# Editing a minibinder against a pyruvate:ferredoxin oxidoreductase core domain

The target is a pyruvate:ferredoxin oxidoreductase core domain-containing protein from Chloroflexota: MGIIASGSADPAVQEARDLLAKQGIKTDYLRIRSLPFDTEVEDFLKKHEQLVVLDINRDGQLNQLLTMTYPVYSEKTTSLAHLDGLPLNAKWVETHILSLVEVK

The starting binder has 87 residues: SARMLWMEATRLFFEVRNSFKRLLRKAKDEKLKEEVREAVMEPFEAFGKVYREGLYGNEELAREVLKLLEDARKKLKELAEEQEREN

Predicted structure:
Amino acid sequence: MGIIASGSADPAVQEARDLLAKQGIKTDYLRIRSLPFDTEVEDFLKKHEQLVVLDINRDGQLNQLLTMTYPVYSEKTTSLAHLDGLPLNAKWVETHILSLVEVK
Amino acid sequence: SARMLWMEATRLFFEVRNSFKRLLRKAKDEKLKEEVREAVMEPFEAFGKVYREGLYGNEELAREVLKLLEDARKKLKELAEEQEREN
Repeated sequence: MGIIASGSADPAVQEARDLLAKQGIKTDYLRIRSLPFDTEVEDFLKKHEQLVVLDINRDGQLNQLLTMTYPVYSEKTTSLAHLDGLPLNAKWVETHILSLVEVK
Repeated sequence: SARMLWMEATRLFFEVRNSFKRLLRKAKDEKLKEEVREAVMEPFEAFGKVYREGLYGNEELAREVLKLLEDARKKLKELAEEQEREN
């Protein structure tokens, strides 16, 4: 499972990854720092069979940008868009990632 | 205009992408999954290249991408109908 997020989500993602690891769920994490995307982003998309893209306050805009930029990896990506204006927390991230693991 | 064509291509791209993911989720065997992937590979590569390189002001490329996406939409509909007939 690979997680892609932008800088404002970073603290919640880091804590969520710790919580998931305690449950035996290993994750890899790419923090998007700038646009346009560099080759590190495509390499990350290639190496994971399942990816989640975490968005806050952008109606899934990071997911849309990744999908338009690298559409051939669309099969592997799932958008997790948090509601605008609410603080993102690690429990929200953990819960939604767990639901994706259980469905697949 | 080229920009209007690109806006239409973007709309169609997401329509095709949604159909692609929906059909992959429903697909019962690997042969069908591979046909679905093959149906979208060329239009997805073409769309992504135009977007990454900022070429969406080029009317000829926009028309080409639209054609590829339309063909993919048609193929996905055919594959979805085949899936249902075999149930």

The site spans target residues Q64 to T77 and is mostly helical. Binder helix 1 lays F13, F14 and R17 around target T67, while its K21 hydrogen-bonds to the backbone of target S74 and T77. Binder helix 2 covers target M68 to V72 with M41, F44, F47, Y51 and R52, and its R37 forms a salt bridge with target E75.

All structures and outcomes here are computed, and none has been tested experimentally. Each step edits the best design so far, called the incumbent, and is compared with it.

## Step 1: F44Y/Y51N

F44Y/Y51N scores about level with the starting design and is not kept. Y44 retains target P71 and adds V72. N51 gives up packing against target T69 but hydrogen-bonds to the M68 backbone, while binder K21 loses its backbone hydrogen bonds. Gains and losses may cancel.

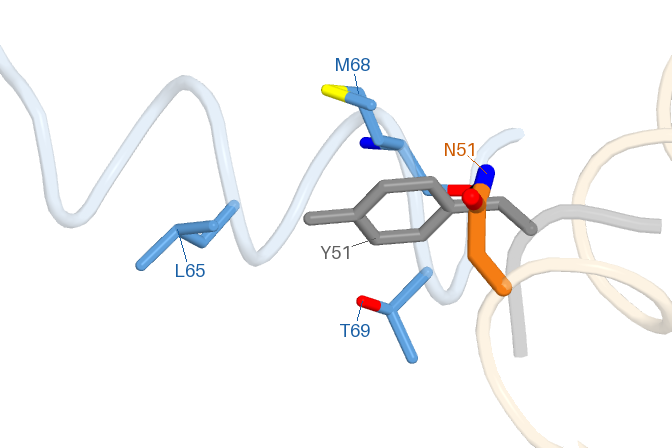
Y51N beside target L65, M68 and T69, with the old side chain gray, the new one orange and target residues blue. Only one of the repeated predictions is pictured each time, with dashes for its possible hydrogen bonds; the description keeps to bonds found in a majority of the models.

## Step 2: Y51F/R52N

Y51F/R52N is expected to hurt badly, and the binder can no longer be placed reliably. Y51 loses its hydroxyl beside target M68 and T69. The shorter asparagine may be unable to reproduce R52's hydrogen bond to the target T69 backbone, though either edit could be responsible.

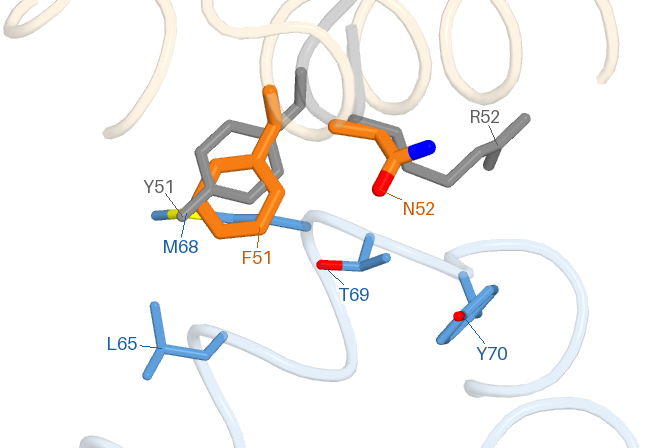
Y51F/R52N beside target L65, M68, T69 and Y70.

## Step 3: F13W/G48P

With F13W/G48P, computed binding goes down sharply, leaving no dependable model of the complex. Tryptophan may be too large for F13's place against target T67, M68 and P71, and proline may distort helix 2 where it passes close to the target.

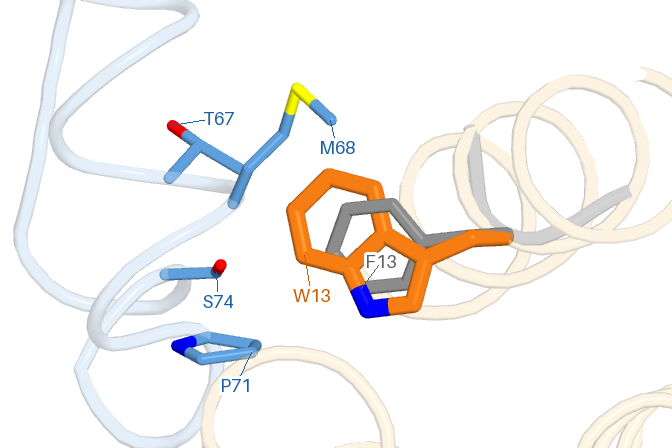
F13W, laid onto the incumbent's pose, near target T67, M68, P71 and S74.

## Step 4: R17L/K21F

R17L/K21F scores far below the incumbent, and its position on the target is uncertain. The edits replace R17, which rests against target T67, and remove the K21 amine. A phenyl ring cannot donate that amine's hydrogen bonds to the target backbone, which plausibly contributes.

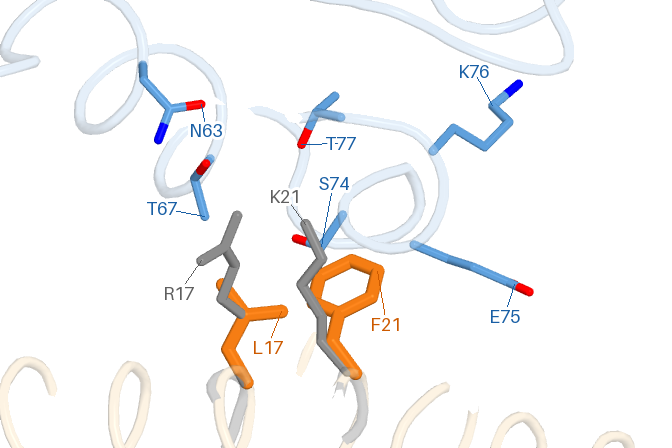
R17L/K21F, laid onto the incumbent's pose, near target T67, S74 and T77.

## Step 5: L24I

With L24I, the modelled interface improves, and this design becomes the incumbent. Both leucine and isoleucine lie against target E75 from helix 1. Branching nearer the backbone may fit better, but the unchanged contact does not explain the gain.

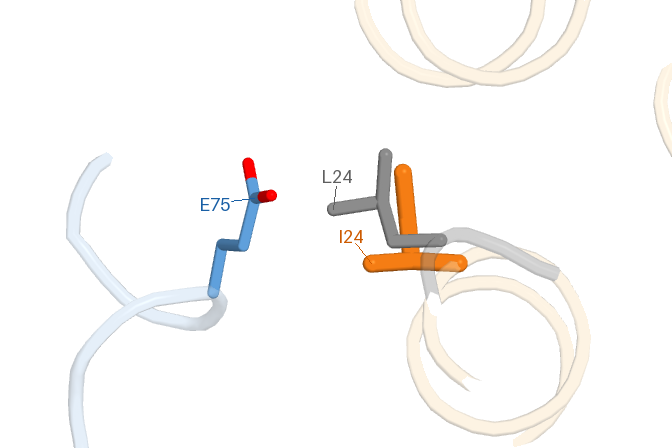
L24I beside target E75.

## Step 6: F44Y

F44Y alone is expected to reduce affinity greatly. Both rings touch target P71 and V72, but binder R17 loses a hydrogen bond to target T67, and K21 loses those to target S74 and T77. The added hydroxyl may shift helix 1. Step 1 absorbs the same K21 losses, so the cost appears to depend on context.

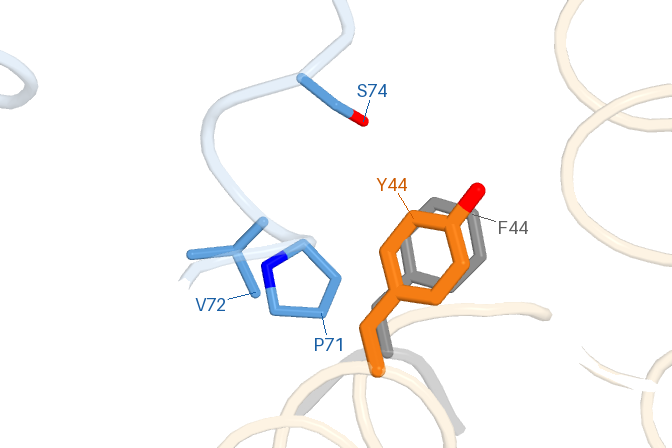
F44Y beside target P71, V72 and S74.

## Step 7: L5T/L12V

L5T/L12V scores above the incumbent, and both edits are carried forward with L24I. Neither helix 1 position touches the target consistently, before or after, so the contacts offer no explanation.

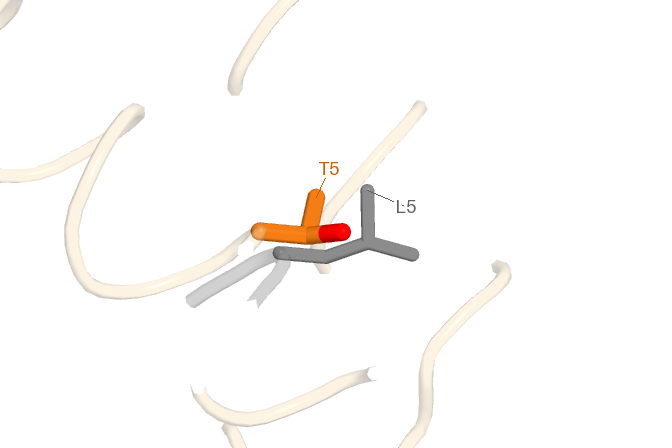
L5T, with no target residue near enough to draw.

## Step 8: F13M/R17Q/F20L/F44W

F13M/R17Q/F20L/F44W sends computed binding steeply down, with no clear docking arrangement. The binder loses the F13 ring over target T67, M68 and P71 and the F20 ring against target S74 and E75. Position 17 also loses its charge and position 44 grows, so no single cause can be assigned.

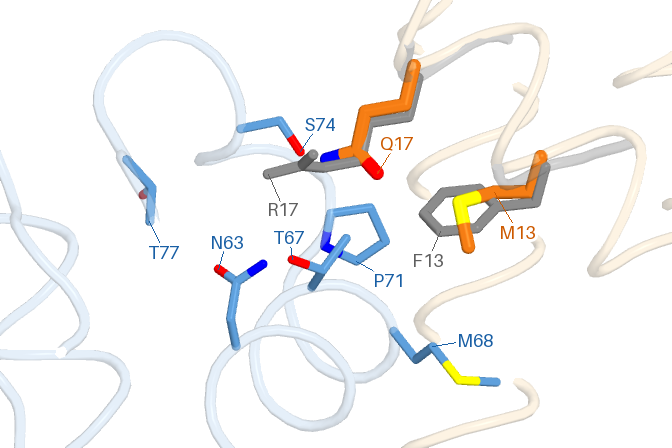
F13M/R17Q, laid onto the incumbent's pose, near target T67, M68, P71 and S74.

## Step 9: I24H/F44Y

Under I24H/F44Y, the modelled interface deteriorates severely. Histidine fails to hold isoleucine's contact with target E75. Y44 still meets target P71 and V72, yet binder F13 parts from target M68, and binder F20 and K21 both lose target S74. The disturbance thus extends beyond the edited positions.

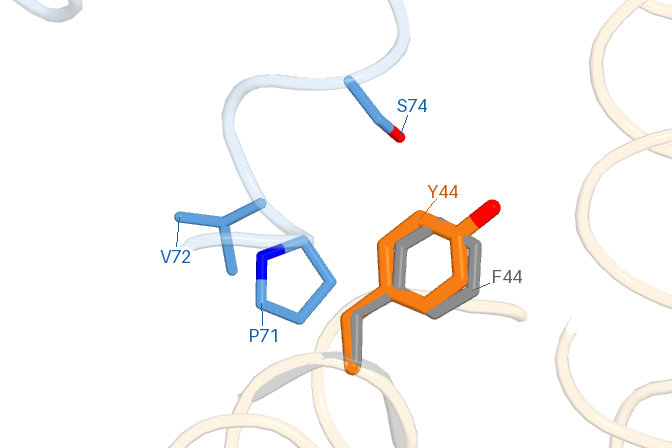
F44Y near target P71, V72 and S74.

## Step 10: R17L/K21Y/R37Q/F44L

R17L/K21Y/R37Q/F44L is expected to hurt greatly and yields no trustworthy placement. Three positive side chains disappear: those that hydrogen-bond to target T67, S74 and T77 and pair with E75. The ring against target P71 goes too, and any of these losses could matter.

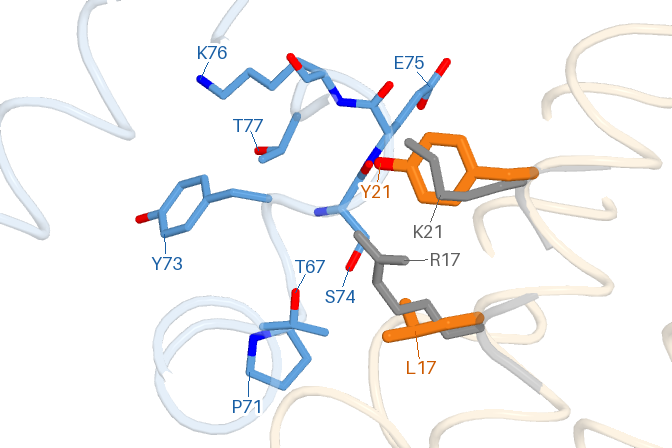
R17L/K21Y, laid onto the incumbent's pose, near target T67, S74, E75 and T77.

## Step 11: F13Q/F14M

F13Q/F14M scores far below the incumbent, leaving the binding geometry unresolved. Both phenylalanines cover target M68, and F13 also reaches target T67 and P71. Aromatic rings pack well against methionine and proline, and flexible replacements, one of them polar, probably cover this patch poorly.

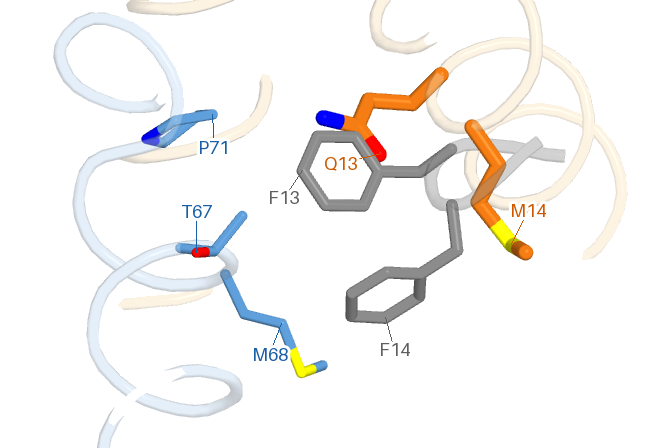
F13Q/F14M beside target T67, M68 and P71.

## Step 12: F14Y/I24V/R37K/F44L

Computed binding falls a long way with F14Y/I24V/R37K/F44L, and no reliable complex emerges. The edits add a hydroxyl near target M68, shorten two side chains that meet target E75, and remove the ring at target P71. Each is fairly conservative, but small mismatches may accumulate.

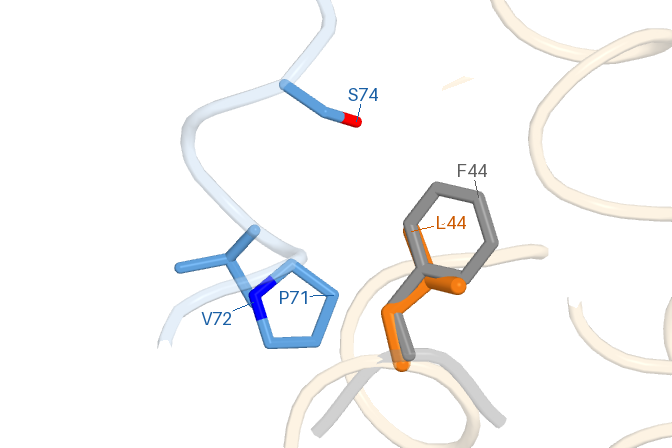
F44L beside target P71, V72 and S74.

## Step 13: F44Y

F44Y, now alongside L5T/L12V, is expected to reduce affinity. The ring keeps its target partners, P71 and V72, but target S74 loses both its packing with binder F20 and its hydrogen bond from binder K21. As in step 6, the hydroxyl seems to act indirectly on helix 1.

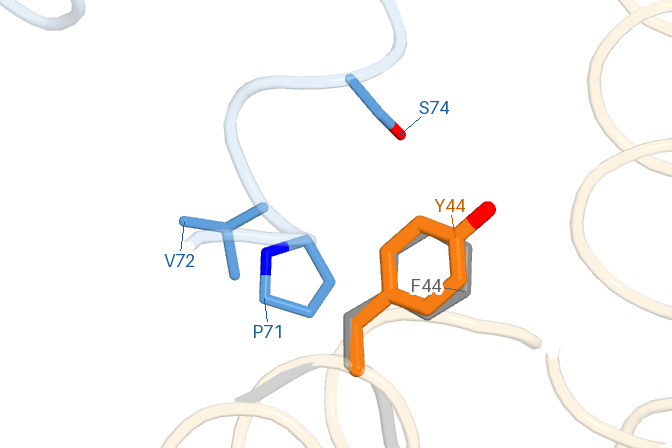
F44Y with target P71, V72 and S74.

## Step 14: G48I

G48I scores far below the incumbent and cannot be docked with confidence. G48 only grazes target M68, T69 and P71. Having no side chain probably lets helix 2 approach closely, a reading that also fits the proline in step 3.

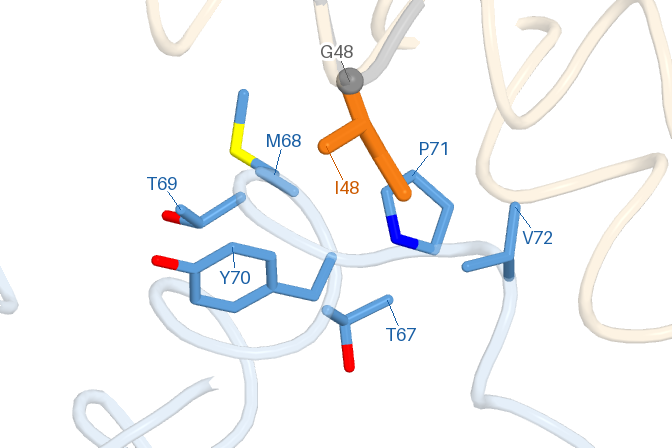
G48I, laid onto the incumbent's pose, beside target T67 through V72.

## Step 15: F44Y/E45D

F44Y/E45D is expected to hurt severely, and the binder's placement becomes doubtful. In the incumbent, F44 and E45 both touch target V72. The shorter aspartate may lose that contact, compounding the penalty seen with tyrosine alone.

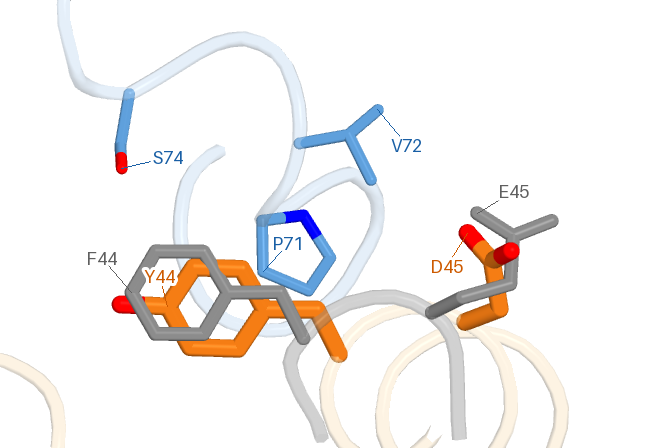
F44Y/E45D beside target P71, V72 and S74.

## Step 16: R17N/E38A/Y51Q/K74E

R17N/E38A/Y51Q/K74E is expected to enhance affinity and becomes the incumbent. N17 trades arginine's contacts with target T67 for a hydrogen bond to target S74, while Q51 preserves the packing against target M68 and T69. Binder T10 gains contact with target M68, and binder F20 loses target S74. Binder positions 38 and 74 make no lasting target contact. Smaller polar side chains may let the helices settle better, but no edit is isolated.

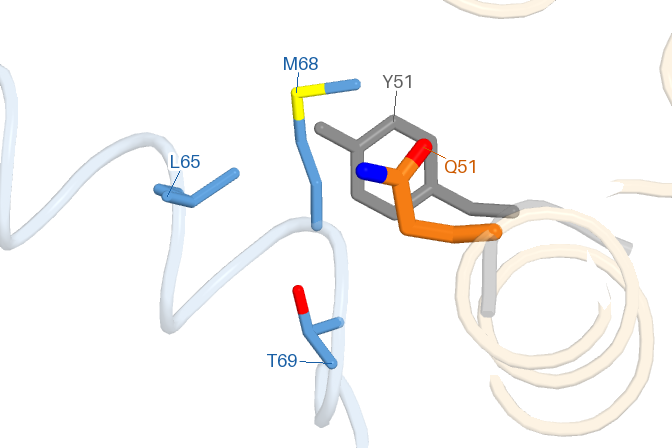
Y51Q beside target L65, M68 and T69.

## What this target wants from a binder

The best design carries L5T/L12V/R17N/L24I/E38A/Y51Q/K74E, scores far above the start and has a confidently predicted interface: SARMTWMEATRVFFEVNNSFKRLIRKAKDEKLKEEVRAAVMEPFEAFGKVQREGLYGNEELAREVLKLLEDAREKLKELAEEQEREN

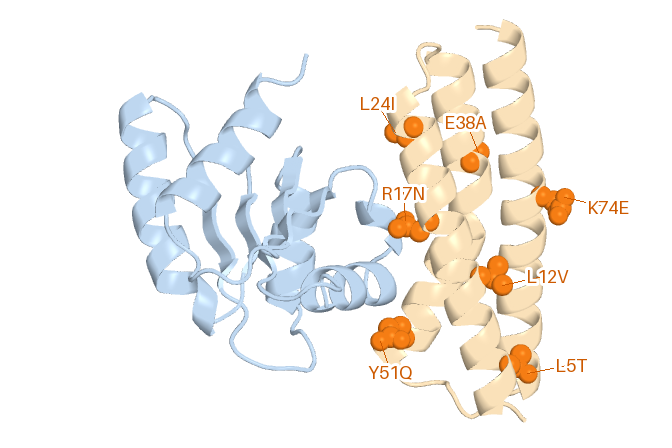
The final complex, with the target pale blue, the binder pale orange and side chains that differ from the start as orange spheres.

The predictions favor phenylalanines at binder positions 13, 14, 44 and 47, covering target M68 and P71, with glycine at 48 leaving room for close approach. Around this core, binder K21 and R52 donate hydrogen bonds to the target backbone, and R37 pairs with target E75, against which binder F20 and I24 pack. Positions 17 and 51 accept neutral amides. Only positions 24, 44 and 48 are tested singly, and F47 is never edited, so the other preferences are less certain.

The predictions disfavor bulk at 48 and tyrosine at 44, which accompanies loss of the bond from binder K21 to target S74 wherever the complex can be modelled reliably. They also disfavor combinations that strip away the central rings or replace K21, R37 or R52.